The target was a lipocalin/cytosolic fatty-acid binding domain-containing protein.

Target sequence: MPKLKPLDVKIDPIRCMGDWYVQRQIPAVSAFEKDVHNGKESYTWDELKEKVTVKYTFNRGSHDAPVTTVYQKGWVKSNAGTEWRVAPWLGFFYLPFSLPYYIIDIDTNDYSYMTAAGPSIKGNWLYVMTREKVVEESKIQKMLEVVEKNGFDLSQVATVPHKQD

Starting minibinder sequence: MSEEERKEAEKLIKEIEELYDKLADVISDTEVFELWMELVVKSQELGLSIPELLEELKKKLKQFAREYKKRR

The two are predicted to dock like this:
């Protein structure tokens, strides 16, 4: 199991806000994220609380299955902006436990792609994400090179299909 | 969520916080998160309210505490 380290580069967490399409993943909880389609992370900055509202949506099993929605609150832990923590959020409250969320790769020029990872009970979860739903495979393969350099076993990485317009 | 449900959820979250604090040396954040996500799946299947989901989490943490004491 790879030892996770956040990317040692200063970033602007505000520029991480908006929508991210999950292109490749290693699930955090296998029962919850079985056969994910259309995985999308939507980050919104809460200026008052200085927190990220995380909305994660996906369809389990097929493109047309009911949408599953999960909410979390995140907050930046490191000066570099690449280490956050996330906690389950219930609308008015978040729970008293949290997990680290590490940005291990990111486009520092245009914030057009990023890779996040963190711990889970069976190993580290991984989300390889892009701003655009449709991207060249060569871009994904370059991102996977960074994933492998971070110690992940690429055979464990699943493709997330996205319904085309 | 009704005001009554909101107040019930606030009480349960404080109870969960106190229980979690007592278990800080024996349950990891990844273990608690796994319990939580399994409960979220069950909750979606059964249509549980937020207070009902929180009651289930509290029960799971109490079960964990009892099993830990037995294995010491």
């Amino acid at each position: 199991m790879p030892k996770l380290k956040p990317l040692d580069v200063k970033i602007d967490p505000i520029r991480c806000m908006g929508d991210w399409y999950v292109q490749r993943q290693i699930p955090a909880v296998s029962a919850f994220e079985k056969d994910v389609h259309n995985g999308k992370e939507s980050y919104t900055w809460d200026e008052l609380k200085e927190k990220v509202t995380v909305k994660y949506t996906f369809n389990r099993g097929s493109h047309d299955a009911p949408v599953t929605t999960v909410y979390q609150k995140g907050w930046v832990k490191s000066n570099a902006g690449t280490e956050w923590r996330v906690a389950p959020w219930l609308g008015f409250f978040y729970l008293p436990f949290s997990l680290p969320y590490y940005i291990i790769d990111i486009d520092t020029n245009d914030y057009s792609y990023m890779t996040a990872a963190g711990p889970s009970i069976k190993g580290n979860w991984l989300y390889v994400m892009t701003r655009e739903k449709v991207v060249e495979e060569s871009k994904i393969q370059k991102m996977l090179e960074v994933v492998e350099k971070n110690g992940f076993d690429l055979s464990q990485v699943a493709t997330v299909p996205h319904k085309q317009d | 969520m009704s005001e009554e449900e909101r107040k019930e959820a606030e009480k349960l979250i404080k109870e969960i916080e106190e229980l979690y604090d007592k278990l800080a040396d024996v349950i990891s954040d990844t273990e608690v998160f796994e319990l939580w996500m399994e409960l979220v799946v069950k909750s979606q299947e059964l249509g549980l309210s937020i207070p009902e989901l929180l009651e289930e989490l509290k029960k799971k943490l109490k079960q964990f505490a009892r099993e830990y004491k037995k294995r010491r």

All structures and binding effects described here were computed, not measured.

## Trial 1

The binder mutations p.Ile13Thr + p.Leu54Arg were predicted to weaken binding greatly. Originally, Ile13 in helix 1 lay against target Phe93, and Leu54 in helix 3 against target Leu90. The mutant could not be placed reliably on the target. Polar or charged side chains probably suited this hydrophobic loop poorly, although the two effects could not be separated. The starting design remained the parent sequence.

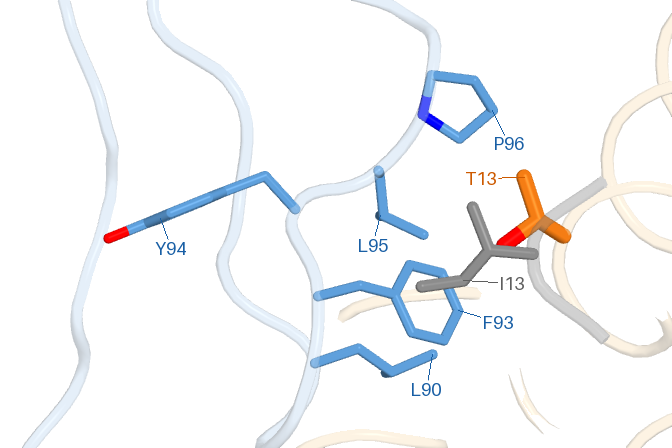
Binder p.Ile13Thr beside target Leu90 and Phe93 to Pro96, with the old side chain gray, the new one orange and target residues blue. Throughout, dashed lines are the polar contacts of just the one model drawn; some don't hold up in repeat predictions, and the text doesn't count them.

## Trial 2

A large loss of binding was predicted for p.Ala9Ser, in helix 1. Serine still touched target Phe93, as alanine had, but the binder shifted, and its Asp29 lost a salt bridge to target Arg85. A hydroxyl may have been unwelcome against the aromatic ring. The mutation was discarded.

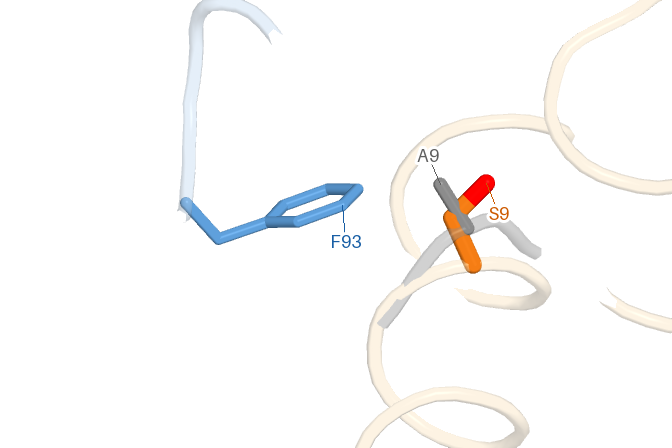
Binder p.Ala9Ser with target Phe93.

## Trial 3

The helix 1 mutation p.Tyr20Ser was predicted to weaken binding and was not retained. Tyrosine had rested on target Pro96 and Phe97, whereas serine made no lasting contact. The salt bridge from binder Asp29 also disappeared. Serine was presumably too small to replace a ring that covered both target residues.

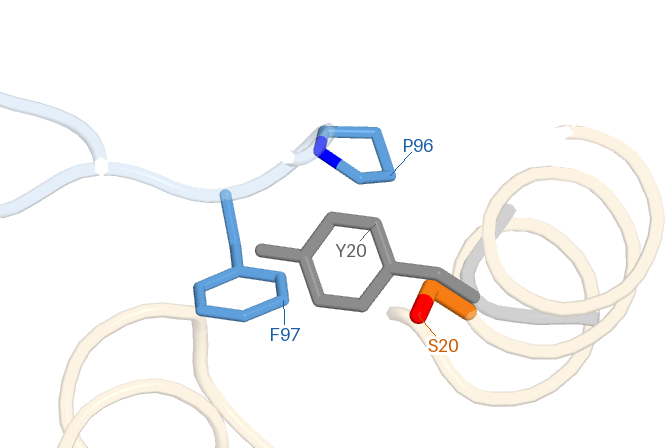
Binder p.Tyr20Ser with target Pro96 and Phe97.

## Trial 4

At the same position, p.Tyr20Phe was also predicted to weaken binding. Phenylalanine kept the contact with target Phe97 but lost Pro96. Together with the serine result, this suggested that an aromatic ring alone was insufficient and that the hydroxyl of tyrosine added useful reach or positioning. Tyr20 was kept.

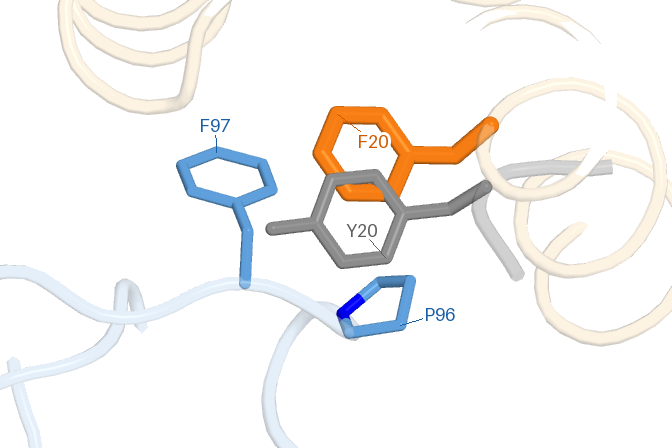
Binder p.Tyr20Phe with target Pro96 and Phe97.

## Trial 5

The pair p.Ile13Leu + p.Thr30Glu was predicted to strengthen binding. Leu13 preserved isoleucine's contact with target Phe93 and also reached Leu95. In helix 2, Glu30 kept threonine's contacts with target Leu99, Pro119 and Ser120 and extended to Ile121. Either side chain may have helped by covering more nonpolar surface, so neither could be credited alone. The double mutant became the parent sequence.

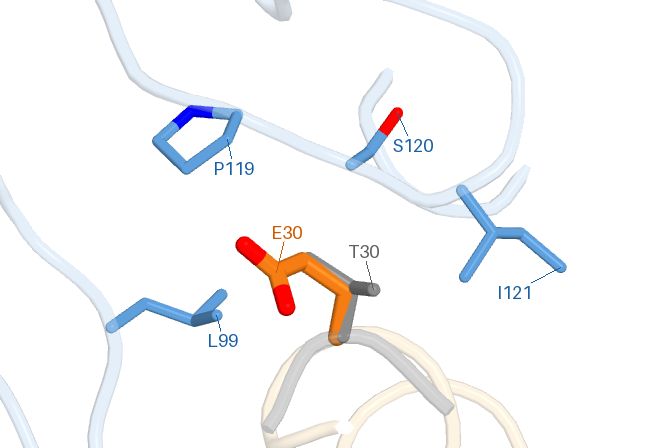
Binder p.Thr30Glu with target Leu99, Pro119, Ser120 and Ile121.

## Trial 6

With p.Leu13Ile + p.Glu34Asp, predicted binding was essentially unchanged. Restoring isoleucine preserved the contact with target Phe93 but gave up Leu95. In helix 2, the shorter Asp34 touched target Val29 and Ile121, as glutamate had. Unless the mutations offset each other, both positions tolerated a conservative exchange. Neither was carried forward.

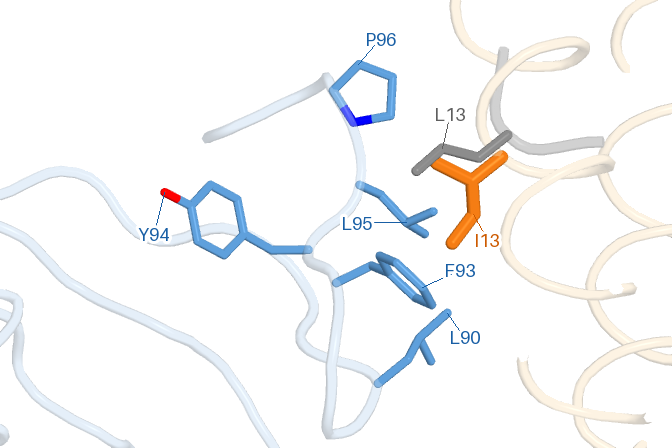
Binder p.Leu13Ile with target Leu90 and Phe93 to Pro96.

## Trial 7

Combining p.Glu17Leu + p.Gln44Ala was predicted to weaken binding. In helix 1, Leu17 met target Pro96 just as glutamate had. In helix 2, Gln44 had grazed target Arg60, Thr68 and Thr69, and alanine lost that tenuous hold. These small differences did not clearly explain the outcome or assign it to either mutation. Both were discarded.

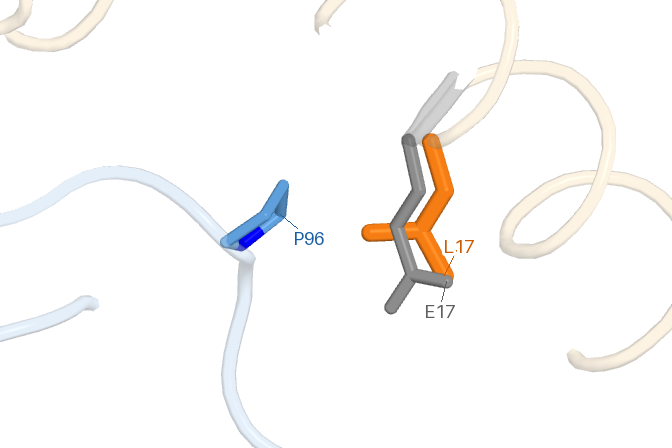
Binder p.Glu17Leu with target Pro96.

## Trial 8

The single mutation p.Glu10Leu, in helix 1, was predicted to strengthen binding. Glu10 had no persistent target contact in the parent sequence, whereas leucine settled against target Phe92 and Phe93. Burying a hydrophobic side chain against these rings apparently outweighed the loss of contact between binder Leu13 and target Leu95. Leu10 joined Leu13 and Glu30 in the parent sequence.

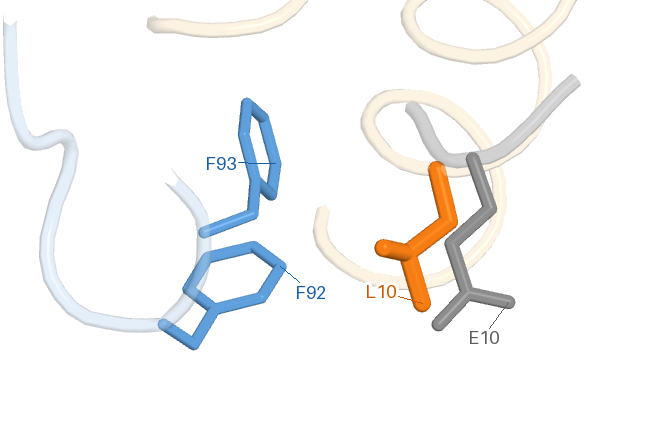
Binder p.Glu10Leu with target Phe92 and Phe93.

## Trial 9

Together, p.Val32Phe + p.Met37Phe in helix 2 were predicted to weaken binding sharply. Binder Phe32 touched target Phe97, as valine had. Binder Phe37 kept methionine's contacts with target Val29 and Phe32 and added Glu33, Phe58 and Val70. However, binder Asp29 lost both its salt bridge and a hydrogen bond to the backbone of target Ser98, suggesting that the extra bulk disturbed the helix's fit. The pair was dropped.

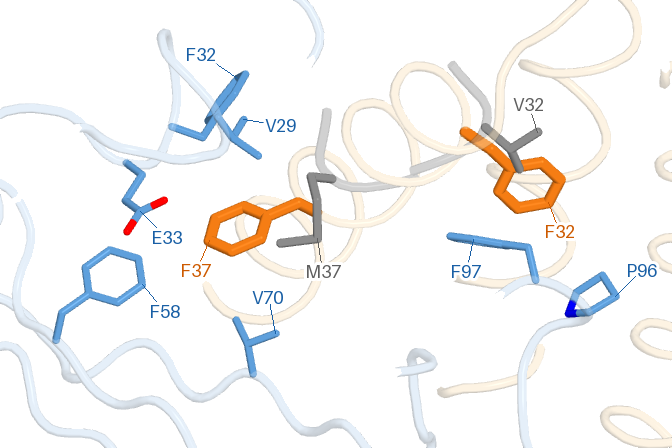
Binder p.Val32Phe + p.Met37Phe with target Val29, Phe32, Glu33, Phe58, Val70, Pro96 and Phe97.

## Trial 10

On its own, p.Met37Phe was likewise predicted to weaken binding greatly, so this mutation was sufficient for a large loss. The ring again reached beyond methionine's partners to target Glu33, Phe58 and Val70, while binder Asp29 lost its salt bridge and binder Leu10 left target Phe92. Flexible methionine probably fitted this site in a way that a rigid ring could not, and it was retained.

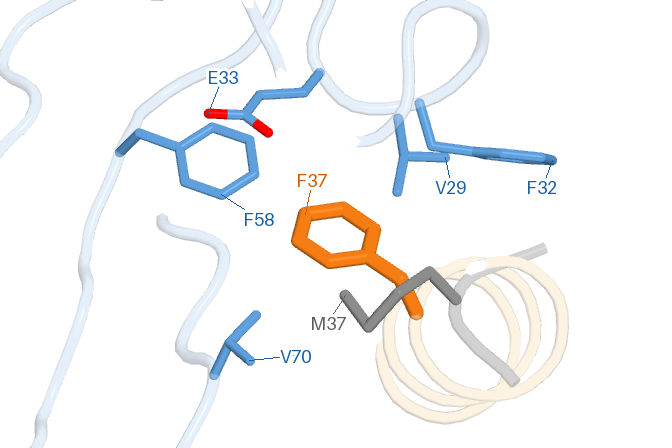
Binder p.Met37Phe with target Val29, Phe32, Glu33, Phe58 and Val70.

## Trial 11

No appreciable change in binding was predicted for p.Glu17Tyr. Glutamate had touched only target Pro96; tyrosine added Phe93, Leu95 and a hydrogen bond to the Tyr94 backbone. Meanwhile, binder Ala9 and Leu10 lost contact with target Phe93. The larger residue appeared to redistribute packing along helix 1 without a net benefit, and it was not adopted.

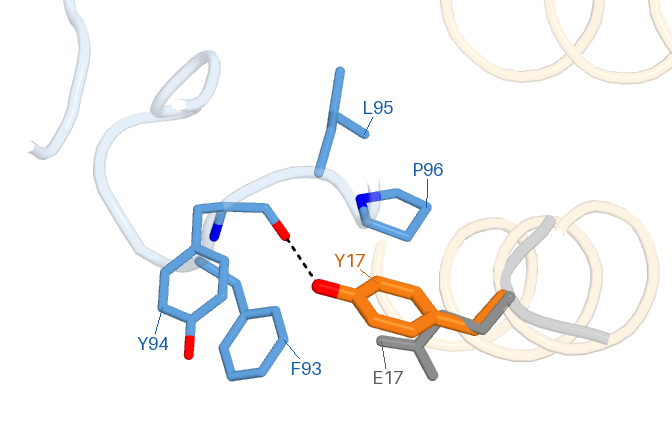
Binder p.Glu17Tyr with target Phe93, Tyr94, Leu95 and Pro96.

## Trial 12

The helix 3 mutation p.Leu54Ile was predicted to weaken binding. Both isomers touched target Leu90 and Phe93, so the local contacts offered little explanation. Elsewhere, binder Asp29 and Phe33 lost their interactions with target Ser98. Branching closer to the backbone may have altered how the helices sat together. Leu54 stayed in the parent sequence.

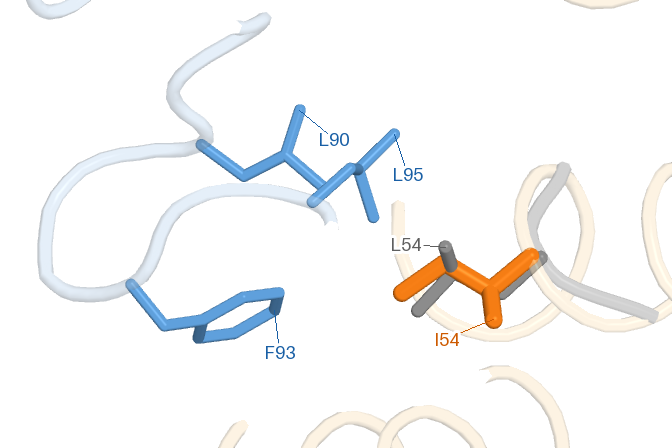
Binder p.Leu54Ile with target Leu90, Phe93 and Leu95.

## Trial 13

Predicted binding remained about the same with p.Glu17Tyr + p.Lys59Glu. Tyr17 again extended from target Pro96 to Phe93, Leu95 and the Tyr94 backbone, while binder Ala9 and Leu10 lost Phe93. Position 59, in helix 3, had no stable target contact as lysine or glutamate, which probably explained why reversing its charge mattered little. The parent sequence was kept.

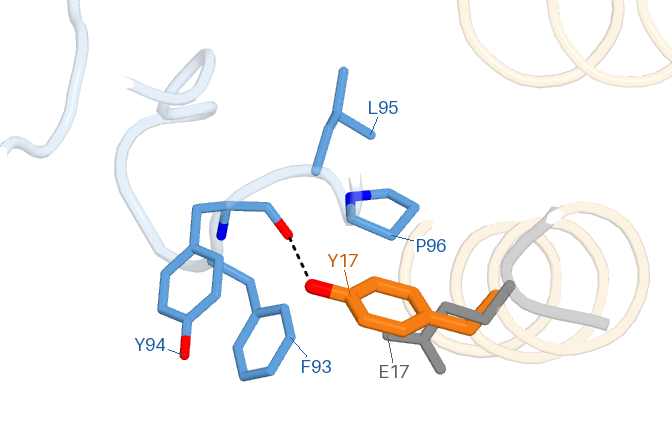
Binder p.Glu17Tyr with target Phe93, Tyr94, Leu95 and Pro96.

## Trial 14

In helix 2, p.Asp29Tyr was predicted to weaken binding severely and was rejected. Aspartate had paired with target Arg85, hydrogen-bonded to the Ser98 backbone and packed against Phe97 and Ser98. Tyrosine merely brushed target Arg85, Ser98 and Leu99, and binder Phe33 and Leu57 both lost target Phe97. The compact carboxylate therefore seemed to anchor the surrounding hydrophobic contacts, a role that a bulky, neutral ring could not fill.

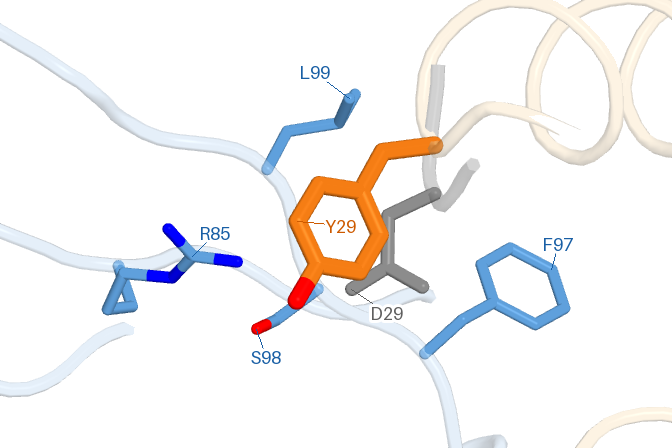
Binder p.Asp29Tyr with target Arg85, Phe97, Ser98 and Leu99.

## Trial 15

The mutation p.Ser2Thr was predicted to leave binding essentially unaffected. Neither residue, in the binder's N-terminal loop, engaged the target consistently, so the added methyl group presumably had nothing to act on. It was not carried forward.

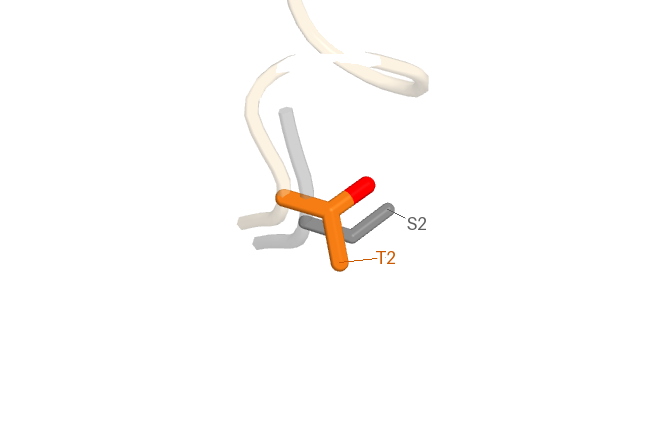
Binder p.Ser2Thr, with no target residue near enough to be drawn.

## Trial 16

For p.Glu17Tyr + p.Met37Phe, the prediction was much weaker binding. Tyr17 kept glutamate's contact with target Pro96 and added Leu95 and the hydrogen bond to the Tyr94 backbone. Phe37 touched target Val29 and Val70 but lost methionine's contact with target Phe32, and binder Asp29 lost its hydrogen bond to target Ser98. Given the single-mutation results, Phe37 was the likely cause. Both mutations were discarded.

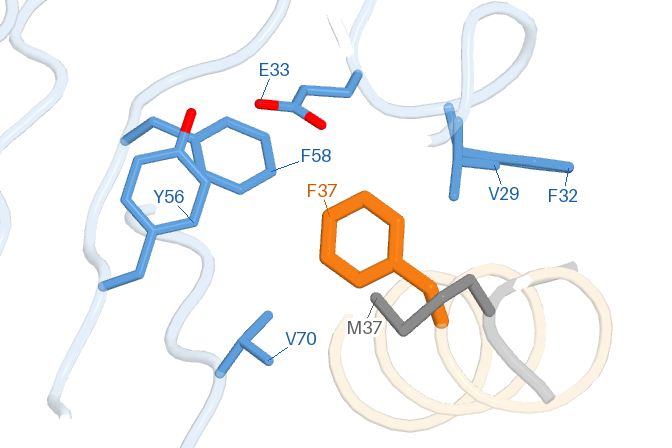
Binder p.Met37Phe with target Val29, Phe32, Glu33, Tyr56, Phe58 and Val70.

## Final design and target preferences

The best design carried p.Glu10Leu + p.Ile13Leu + p.Thr30Glu. It had a confidently modelled interface and was predicted to bind more strongly than the starting design.

Final sequence: MSEEERKEALKLLKEIEELYDKLADVISDEEVFELWMELVVKSQELGLSIPELLEELKKKLKQFAREYKKRR

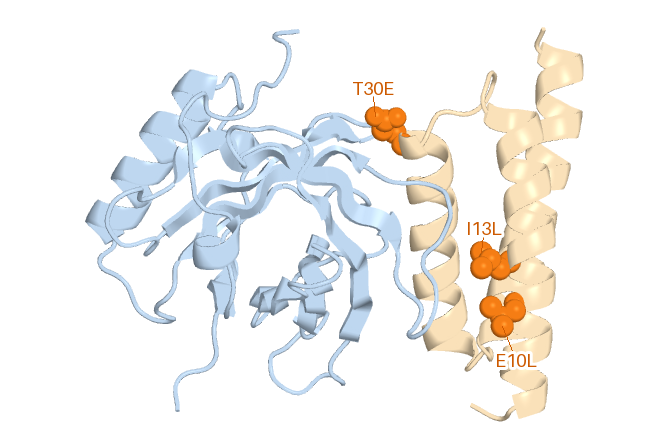
The final complex, with the target pale blue, the binder pale orange and the side chains that differ from the start shown as orange spheres.

The predictions favored nonpolar coverage of the target loop from Leu90 to Phe97. On the binder, this meant alanine at position 9, leucine at 10 and 54, leucine or possibly isoleucine at 13, and tyrosine at 20. Binder Phe33 and Trp36 also lay against target Pro88 and Phe97, but were never varied.

Along helix 2, the predictions favored aspartate at binder position 29, to engage target Arg85 and the Ser98 backbone, and flexible methionine at 37, against target Val29 and Phe32. Glutamate at binder position 30 spanned target Leu99 and Pro119 to Ile121, although its benefit was never isolated.

The predictions argued against serine at binder position 9, serine or phenylalanine at 20, tyrosine at 29, phenylalanine at 37, isoleucine at 54, and the pairs Thr13 with Arg54 and Leu17 with Ala44. Additional contacts were not enough in themselves: the larger rings at positions 17 and 37 reached more of the target but disrupted existing interactions, and neither improved predicted binding.